User: What chemical problem does this site on the peroxyureidoacrylate/ureidoacrylate amidohydrolase RutB from Atribacteria pose for an 84-residue minibinder?

The target sequence is: MNALIIIDLLNDFMRPQGALYIGDHVQPLIQFCQELINQKRKENYTIIYSCDTHWENDEEFLLFPPHAIRGSWGQKIIEEVKPQEGEFIIPKRRFSAFFGTELDLLLREKKVEKVEIVGVLTNICVLYTAAWAQMLHYQVAAYRQGLTSNDLQAHEFALKEMKNTLGIEIL

The starting binder is: SADEAALLAAIRRNLEYFFPFLRRVRRSRGLPEPGPPTDEDVRRFRARTGGGFVNRADFARFLVAHGFDSPEEAYRALRAAQRQ

Predicted starting complex, target first:
């Protein structure tokens, strides 16, 4: 069984009015992810949306401005990649989609052996989720066209770490 | 790009979030407190970061020119001020 993990394609990151807006270079990524998700649905992948979800007083706000507050517009998944019935939404309160979440339990219950990753930011939530998946012994791949960051140098570093240190297939 | 104004607005909002902690630090040191972020602050931050995210470490690096000896010292001062 294969899974596609879609990380933080939320209004706060992807829309001009979002709290942590990345910039307009997200548009090609959104189009690529729309097409990829539709393809993976046809291939019977387990589709999982990992979503930053914070309470108003989250300690992470010592590091970042308030964002992805539970129930806010900013925390919602962008309309272009709206989940379908039977797909999974897993909230997270930290960077890795695995940390303190039900992601590993879900993947084990679905007998997932390979995870494929898209989303933002390449050098933060994506990198740490990929590292976690590798250490849990999933086969891991990531789609270069489905990854971006607000920081190009950090993006390139994270791609190299995933490929060279973690042995992740970069497609 | 057509969204540069939106990106600068996002940066300004994020700087506005962190400036109160800067004011607390400066007050604790007997230094003049800055007003709101200026257009130059926003443009300088945009040039340094390349994007719309402003975290405490990025803000600390921005603050070296504002009376801190290093980004590390600025980071510690901001963290202490946020606990107050």
């Amino acid at each position: 069984m294969n899974a596609l993990i879609i990380i933080d394609l939320l209004n706060d990151f992807m829309r001009p009015q979002g709290a942590l807006y990345i910039g307009d270079h997200v548009q090609p990524l959104i189009q690529f992810c729309q097409e990829l998700i539709n393809q993976k649905r046809k291939e019977n992948y387990t589709i999982i949306y990992s979503c930053d979800t914070h309470w108003e007083n989250d300690e992470e706000f010592l590091l970042f401005p308030p964002h992805a507050i539970r129930g806010s517009w900013g925390q919602k998944i962008i309309e272009e990649v709206k989940p379908q019935e039977g797909e999974f939404i897993i909230p997270k309160r930290r960077f890795s989609a695995f940390f303190g979440t039900e992601l590993d339990l879900l993947l084990r219950e679905k007998k997932v052996e390979k995870v494929e990753i898209v989303g933002v930011l390449t050098n933060i939530c994506v990198l740490y989720t990929a590292a976690w998946a590798q250490m849990l012994h999933y086969q891991v791949a990531a789609y270069r066209q489905g990854l971006t960051s607000n920081d190009l140098q950090a993006h390139e570093f994270a791609l190299k770490e995933m490929k060279n240190t973690l042995g992740i297939e970069i497609l | 790009s057509a969204d540069e104004a939106a990106l600068l607005a996002a940066i300004r909002r994020n700087l506005e979030y962190f400036f109160p902690f800067l004011r607390r630090v400066r007050r604790s040191r007997g230094l003049p407190e800055p007003g709101p972020p200026t257009d130059e602050d926003v443009r300088r931050f945009r040039a340094r970061t390349g994007g719309g995210f402003v975290n405490r470490a990025d803000f600390a690096r921005f603050l070296v020119a504002h009376g801190f000896d290093s980004p590390e010292e600025a980071y510690r001062a901001l963290r202490a001020a946020q606990r107050q």

Reply: The site is mostly loops, rich in nonpolar side chains and exposed backbone. A binder has to cover greasy surface while satisfying peptide groups that would otherwise bond to water. One target stretch runs from Pro16 to Asp24, another from Phe61 to Pro66, and Leu121 and Asn150 also contribute. Every structure and binding effect here is computed, not measured.

User: Take the starting binder as the template and introduce A10T+A65P. What happens to predicted binding?

Reply: It increases, and both swaps enter the template. In the binder's first helix, Ala10 only grazes target Tyr21, whereas the larger Thr10 rests against target Ala19. Binder loop position 65 makes no lasting contact either way, and binder Arg56 loses its contacts with target Leu62. Threonine may fill space better, but neither swap can be credited alone.

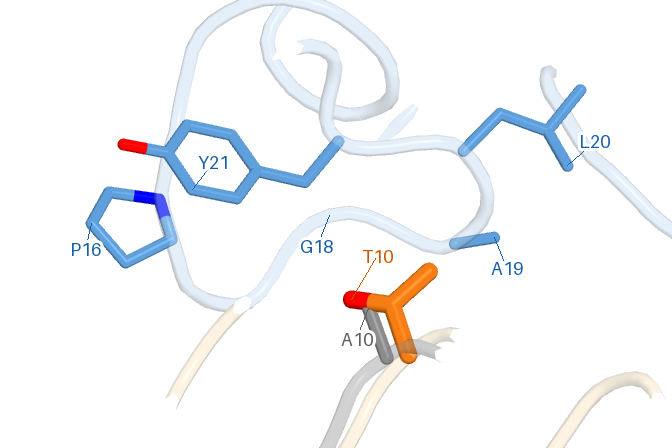
A10T near target Pro16, Ala19 and Tyr21, with the old side chain gray, the new one orange and target residues blue. Throughout, dashed lines are the polar contacts of just the one model drawn; some don't hold up in repeat predictions, and the text doesn't count them.

User: Judge the N14K variant: does predicted binding drop?

Reply: Yes, sharply. Binder Asn14, in the first helix, lies against target Pro65. With lysine there is no reliable bound arrangement to inspect. A long, charged side chain may be hard to accommodate here.

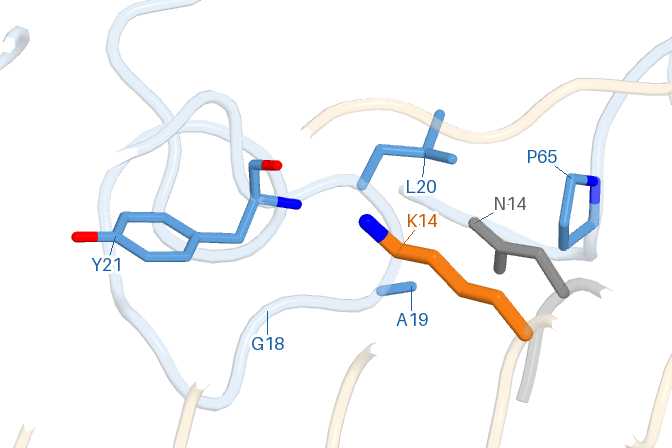
N14K with target Ala19, Leu20 and Pro65.

User: What's the verdict on R13Y?

Reply: Neutral, with predicted binding about unchanged. Binder Arg13 skims target Gln17, Gly18 and Ala19, while tyrosine settles against Ala19. Binder Thr10 and Arg56 also gain contacts, without evident benefit, so Arg13 stays.

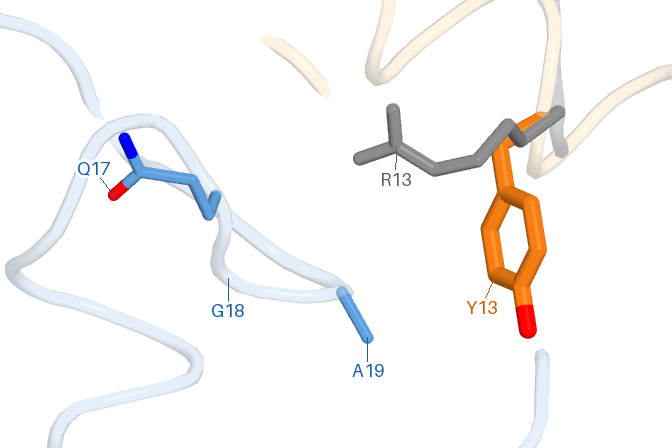
R13Y beside target Gln17, Gly18 and Ala19.

User: Suppose F18D+R56K goes in. How does predicted binding respond?

Reply: It decreases. Phe18, in the binder's first helix, covers target Phe64 and Pro65, and aspartate makes no stable contact. In the third helix, Lys56 keeps arginine's contacts with target Leu63 and adds Leu62. Trading a ring for a charge beside nonpolar surface is the likelier cost, though the swaps come together.

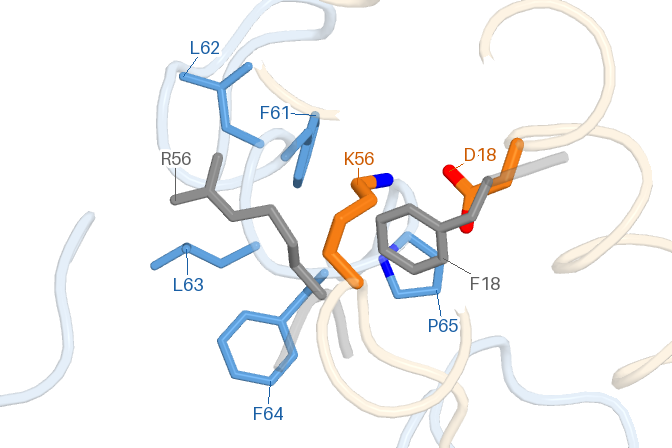
F18D+R56K with target Leu62, Leu63, Phe64 and Pro65.

User: Does F18G+F53V lower predicted binding?

Reply: Yes, severely, and no dependable bound structure emerges. Binder Phe18 gives up its ring, as does loop residue Phe53, which spans target Leu20, Phe64, Leu121 and Asn150. Much nonpolar coverage presumably goes, but the blame cannot be divided.

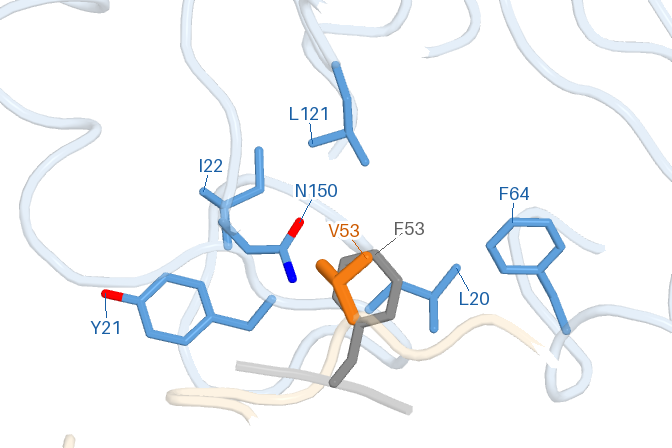
F53V among target Leu20, Phe64, Leu121 and Asn150.

User: How do you rate F18W?

Reply: Favourable: predicted binding improves, and Trp18 joins the template. It keeps phenylalanine's contacts with target Phe64 and Pro65 and extends to Leu62 and Leu63. The broader ring appears to suit this hydrophobic stretch.

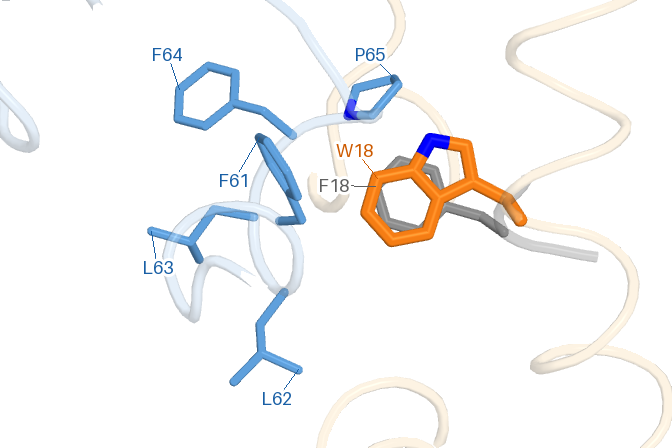
F18W against target Leu62, Leu63, Phe64 and Pro65.

User: What happens with D3N+Y75M?

Reply: Predicted binding stays put, and so does the template. Near the binder's N-terminus, Asn3 touches target Pro16 just as aspartate does. In the fourth helix, methionine loses Tyr75's faint contact with target Leu63. Neither the charge nor the ring seems essential.

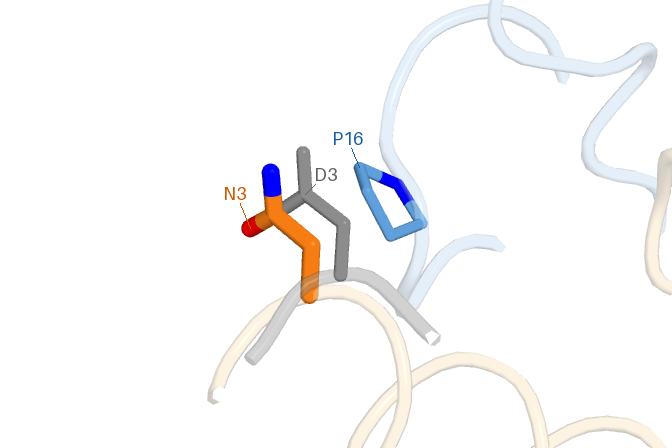
D3N next to target Pro16.

User: Judge G52D+Q82L: is binding expected to fall?

Reply: Yes, steeply. Binder loop residue Gly52 forms a backbone-to-backbone hydrogen bond with target Tyr21; aspartate loses it and contacts Ile22 and Asn150 instead. In the fourth helix, Leu82 still touches target Leu62 but cannot make glutamine's hydrogen bond to its backbone. Either loss could matter, and a new bond from binder Arg56 to Leu62 apparently fails to compensate.

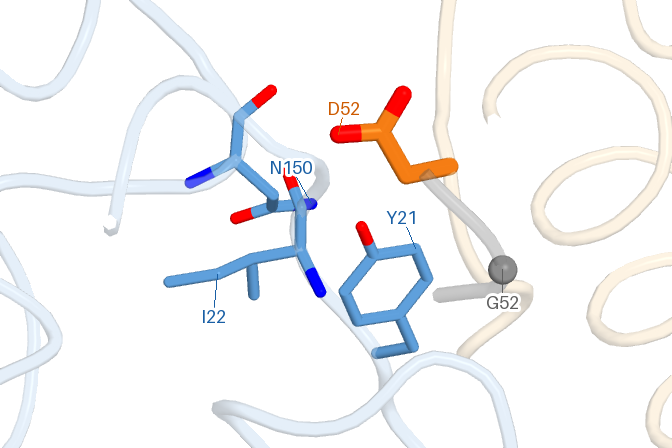
G52D with target Tyr21, Ile22 and Asn150.

User: What's the verdict on W18L+R56W?

Reply: Unfavourable, with much weaker predicted binding. Binder Leu18 keeps none of tryptophan's contacts. Trp56 holds on to target Leu63, leans on Leu62 and adds hydrogen bonds to the backbone of Phe61 and Leu62. Those gains seem not to repay losing the ring at 18, although Trp56 could carry its own cost.

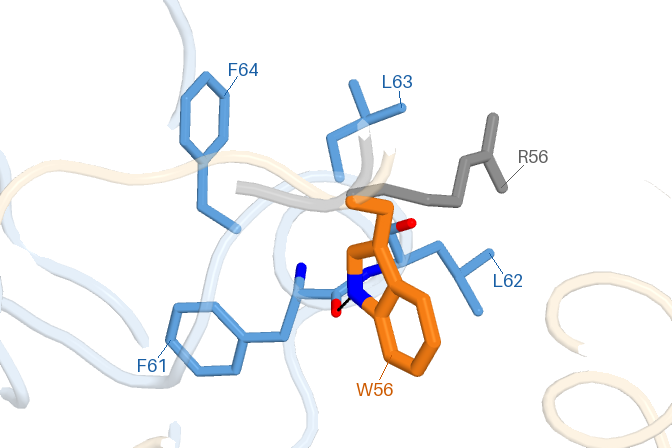
R56W by target Phe61, Leu62 and Leu63.

User: And if R56F is introduced alone?

Reply: Predicted binding holds level, so the swap is not kept. Like arginine, binder Phe56 lies against target Leu63 and pairs with its backbone. The positive charge looks dispensable.

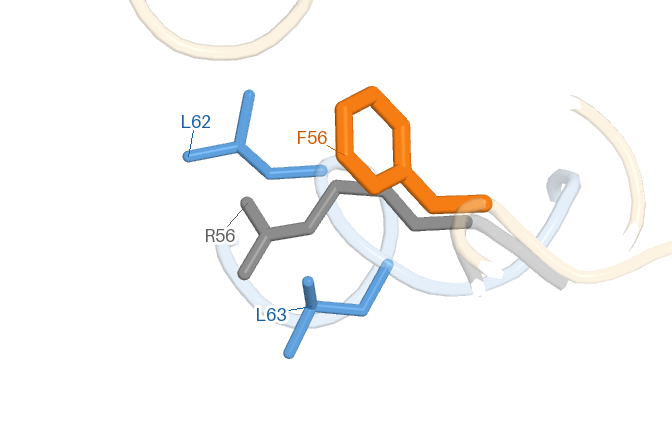
R56F alongside target Leu62 and Leu63.

User: Does D3W reduce predicted binding?

Reply: Yes, it drops. Binder Trp3 keeps aspartate's contact with target Pro16 and also reaches Asp24. A bulky ring may be a poor partner for that carboxylate, but the contacts alone do not account for the decline.

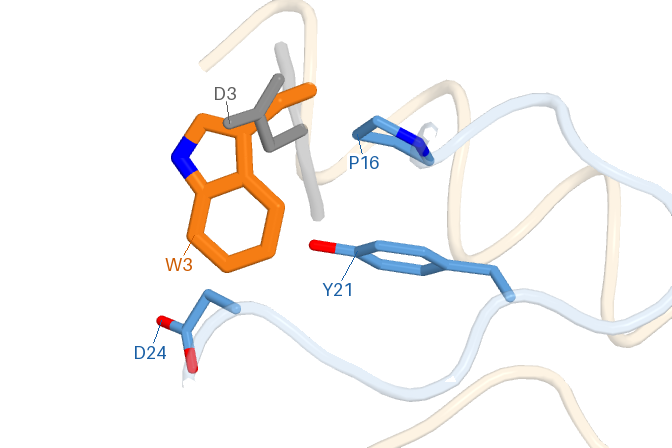
D3W with target Pro16, Tyr21 and Asp24.

User: Where does R56I land?

Reply: It is favourable: predicted binding improves, and the template takes Ile56. The backbone hydrogen bond and packing with target Leu63 are the same as before, leaving the gain unexplained. A compact, branched side chain may simply fit that leucine better than arginine or phenylalanine does.

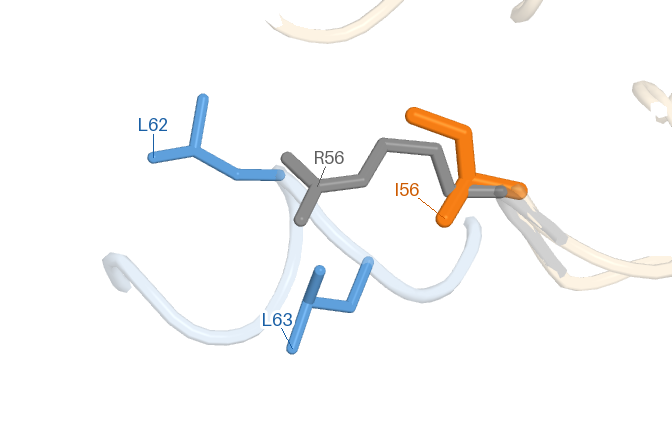
R56I beside target Leu62 and Leu63.

User: Introduce Y17W. What does predicted binding do?

Reply: It stays about the same. In the binder's first helix, Tyr17 hydrogen-bonds to the backbone of target Phe61 and covers Pro65 and Pro66. Tryptophan does both and also packs against Phe61. Either hydrogen-bonding ring seems to serve, and Tyr17 remains.

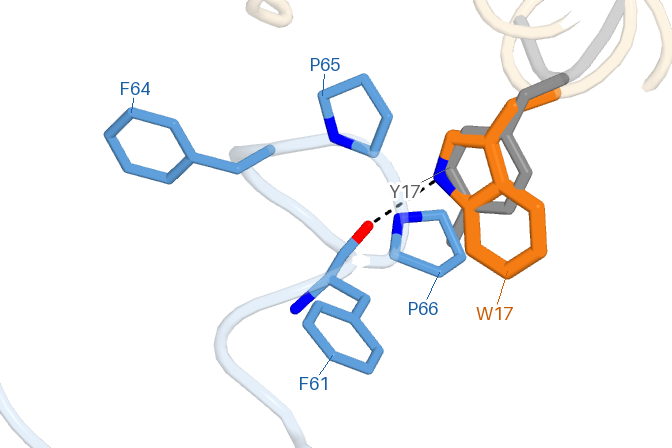
Y17W with target Phe61, Pro65 and Pro66.

User: Judge R79Y: does predicted binding drop?

Reply: Yes, it falls. Arg79, in the binder's fourth helix, rests on target Leu63, and tyrosine touches both Leu62 and Leu63. The added contact offers no explanation for the loss.

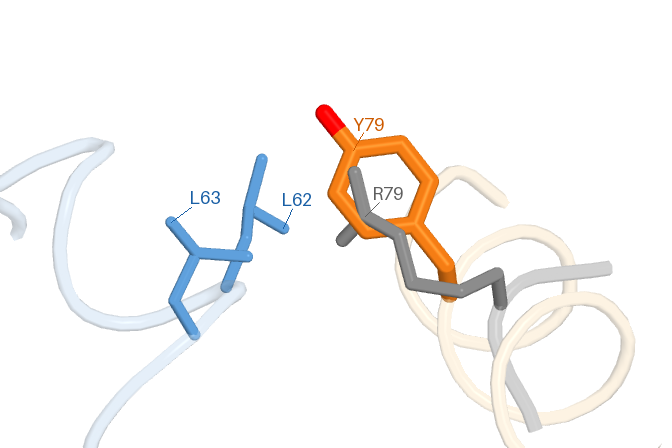
R79Y near target Leu62 and Leu63.

User: What's the verdict on G51P?

Reply: Unfavourable, with weaker predicted binding. Binder Gly51 brushes target Tyr21, Ile22 and Gly23. Proline presses on Gly23, but neighbouring binder Gly52 loses its backbone bond to Tyr21. The rigid ring probably restricts the loop shape that this bond needs.

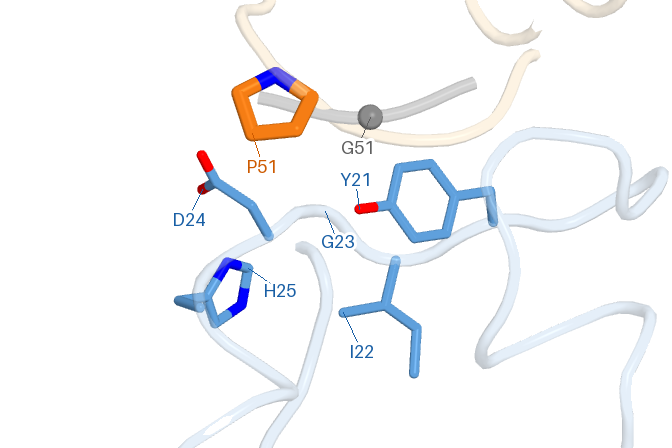
G51P along target Tyr21, Ile22 and Gly23.

User: What happens if N14Y goes in?

Reply: Predicted binding decreases greatly. By now binder Asn14 hydrogen-bonds to the backbone of target Ala19 as well as touching Pro65. Tyrosine keeps both and adds packing against Ala19 and Leu20. However, binder Thr10 loses its bond to target Pro16, Ala6 leaves target Gln17, and Asp3 shifts from Pro16 to target Tyr21, close to the like-charged Asp24. Together with the lysine result, this suggests that larger residues here disturb how the helix sits.

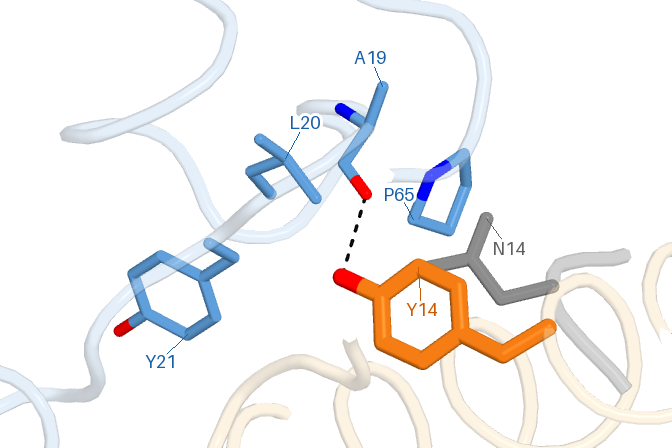
N14Y among target Ala19, Leu20, Tyr21 and Pro65.

User: Does W18F lower predicted binding?

Reply: Yes, it does. Binder Phe18 retains target Phe64 and Pro65 but no longer reaches Leu62 or Leu63. Binder Thr10 and Arg13 also lose hydrogen bonds to the backbone of target Pro16 and Gln17. The reversal supports the value of the larger ring, and Trp18 stays.

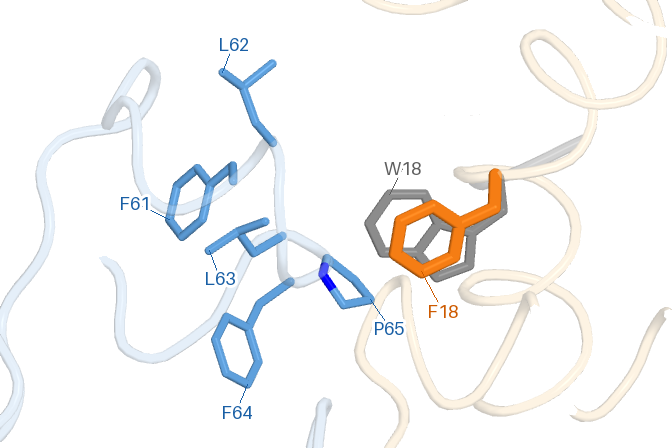
W18F against target Leu62, Leu63, Phe64 and Pro65.

User: Which design comes out best overall?

Reply: The one carrying A10T+A65P+F18W+R56I. It has a confidently modelled interface and is predicted to bind far better than the starting binder.

Its sequence is: SADEAALLATIRRNLEYWFPFLRRVRRSRGLPEPGPPTDEDVRRFRARTGGGFVNIADFARFLVPHGFDSPEEAYRALRAAQRQ

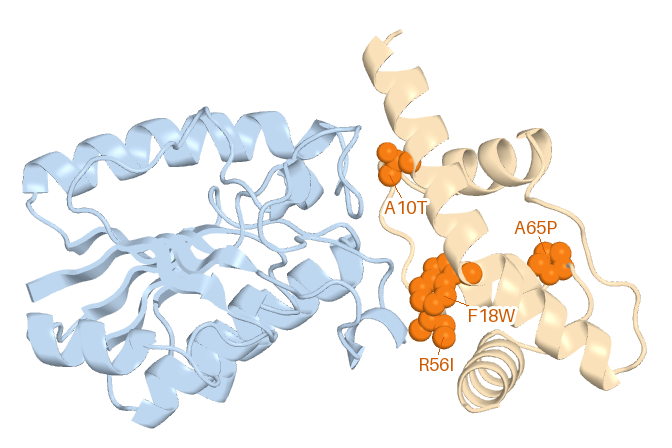
The final complex, with the target pale blue, the binder pale orange and the side chains that differ from the start as orange spheres.

User: So what does this target want from a binder?

Reply: The predictions favor broad nonpolar coverage of the target's Leu62 to Pro66 stretch: tryptophan at binder position 18, isoleucine at 56 and a hydrogen-bonding aromatic at 17. They also favor small polar residues facing the target's Pro16 to Ala19 loop, where binder Asn14 and Thr10 bond to backbone, though threonine's benefit is never separated from that of binder Pro65.

Binder Gly51 and Gly52 are best kept, apparently to preserve backbone pairing with target Tyr21. Binder Phe53 and Gln82 also look worth keeping, although each is changed only alongside another swap.

The things to avoid are a smaller side chain at binder position 18, lysine or tyrosine at 14, proline at 51, tryptophan at 3 and tyrosine at 79. Extra contacts alone do not promise stronger predicted binding, especially when they come at the expense of hydrogen bonds to the target's backbone.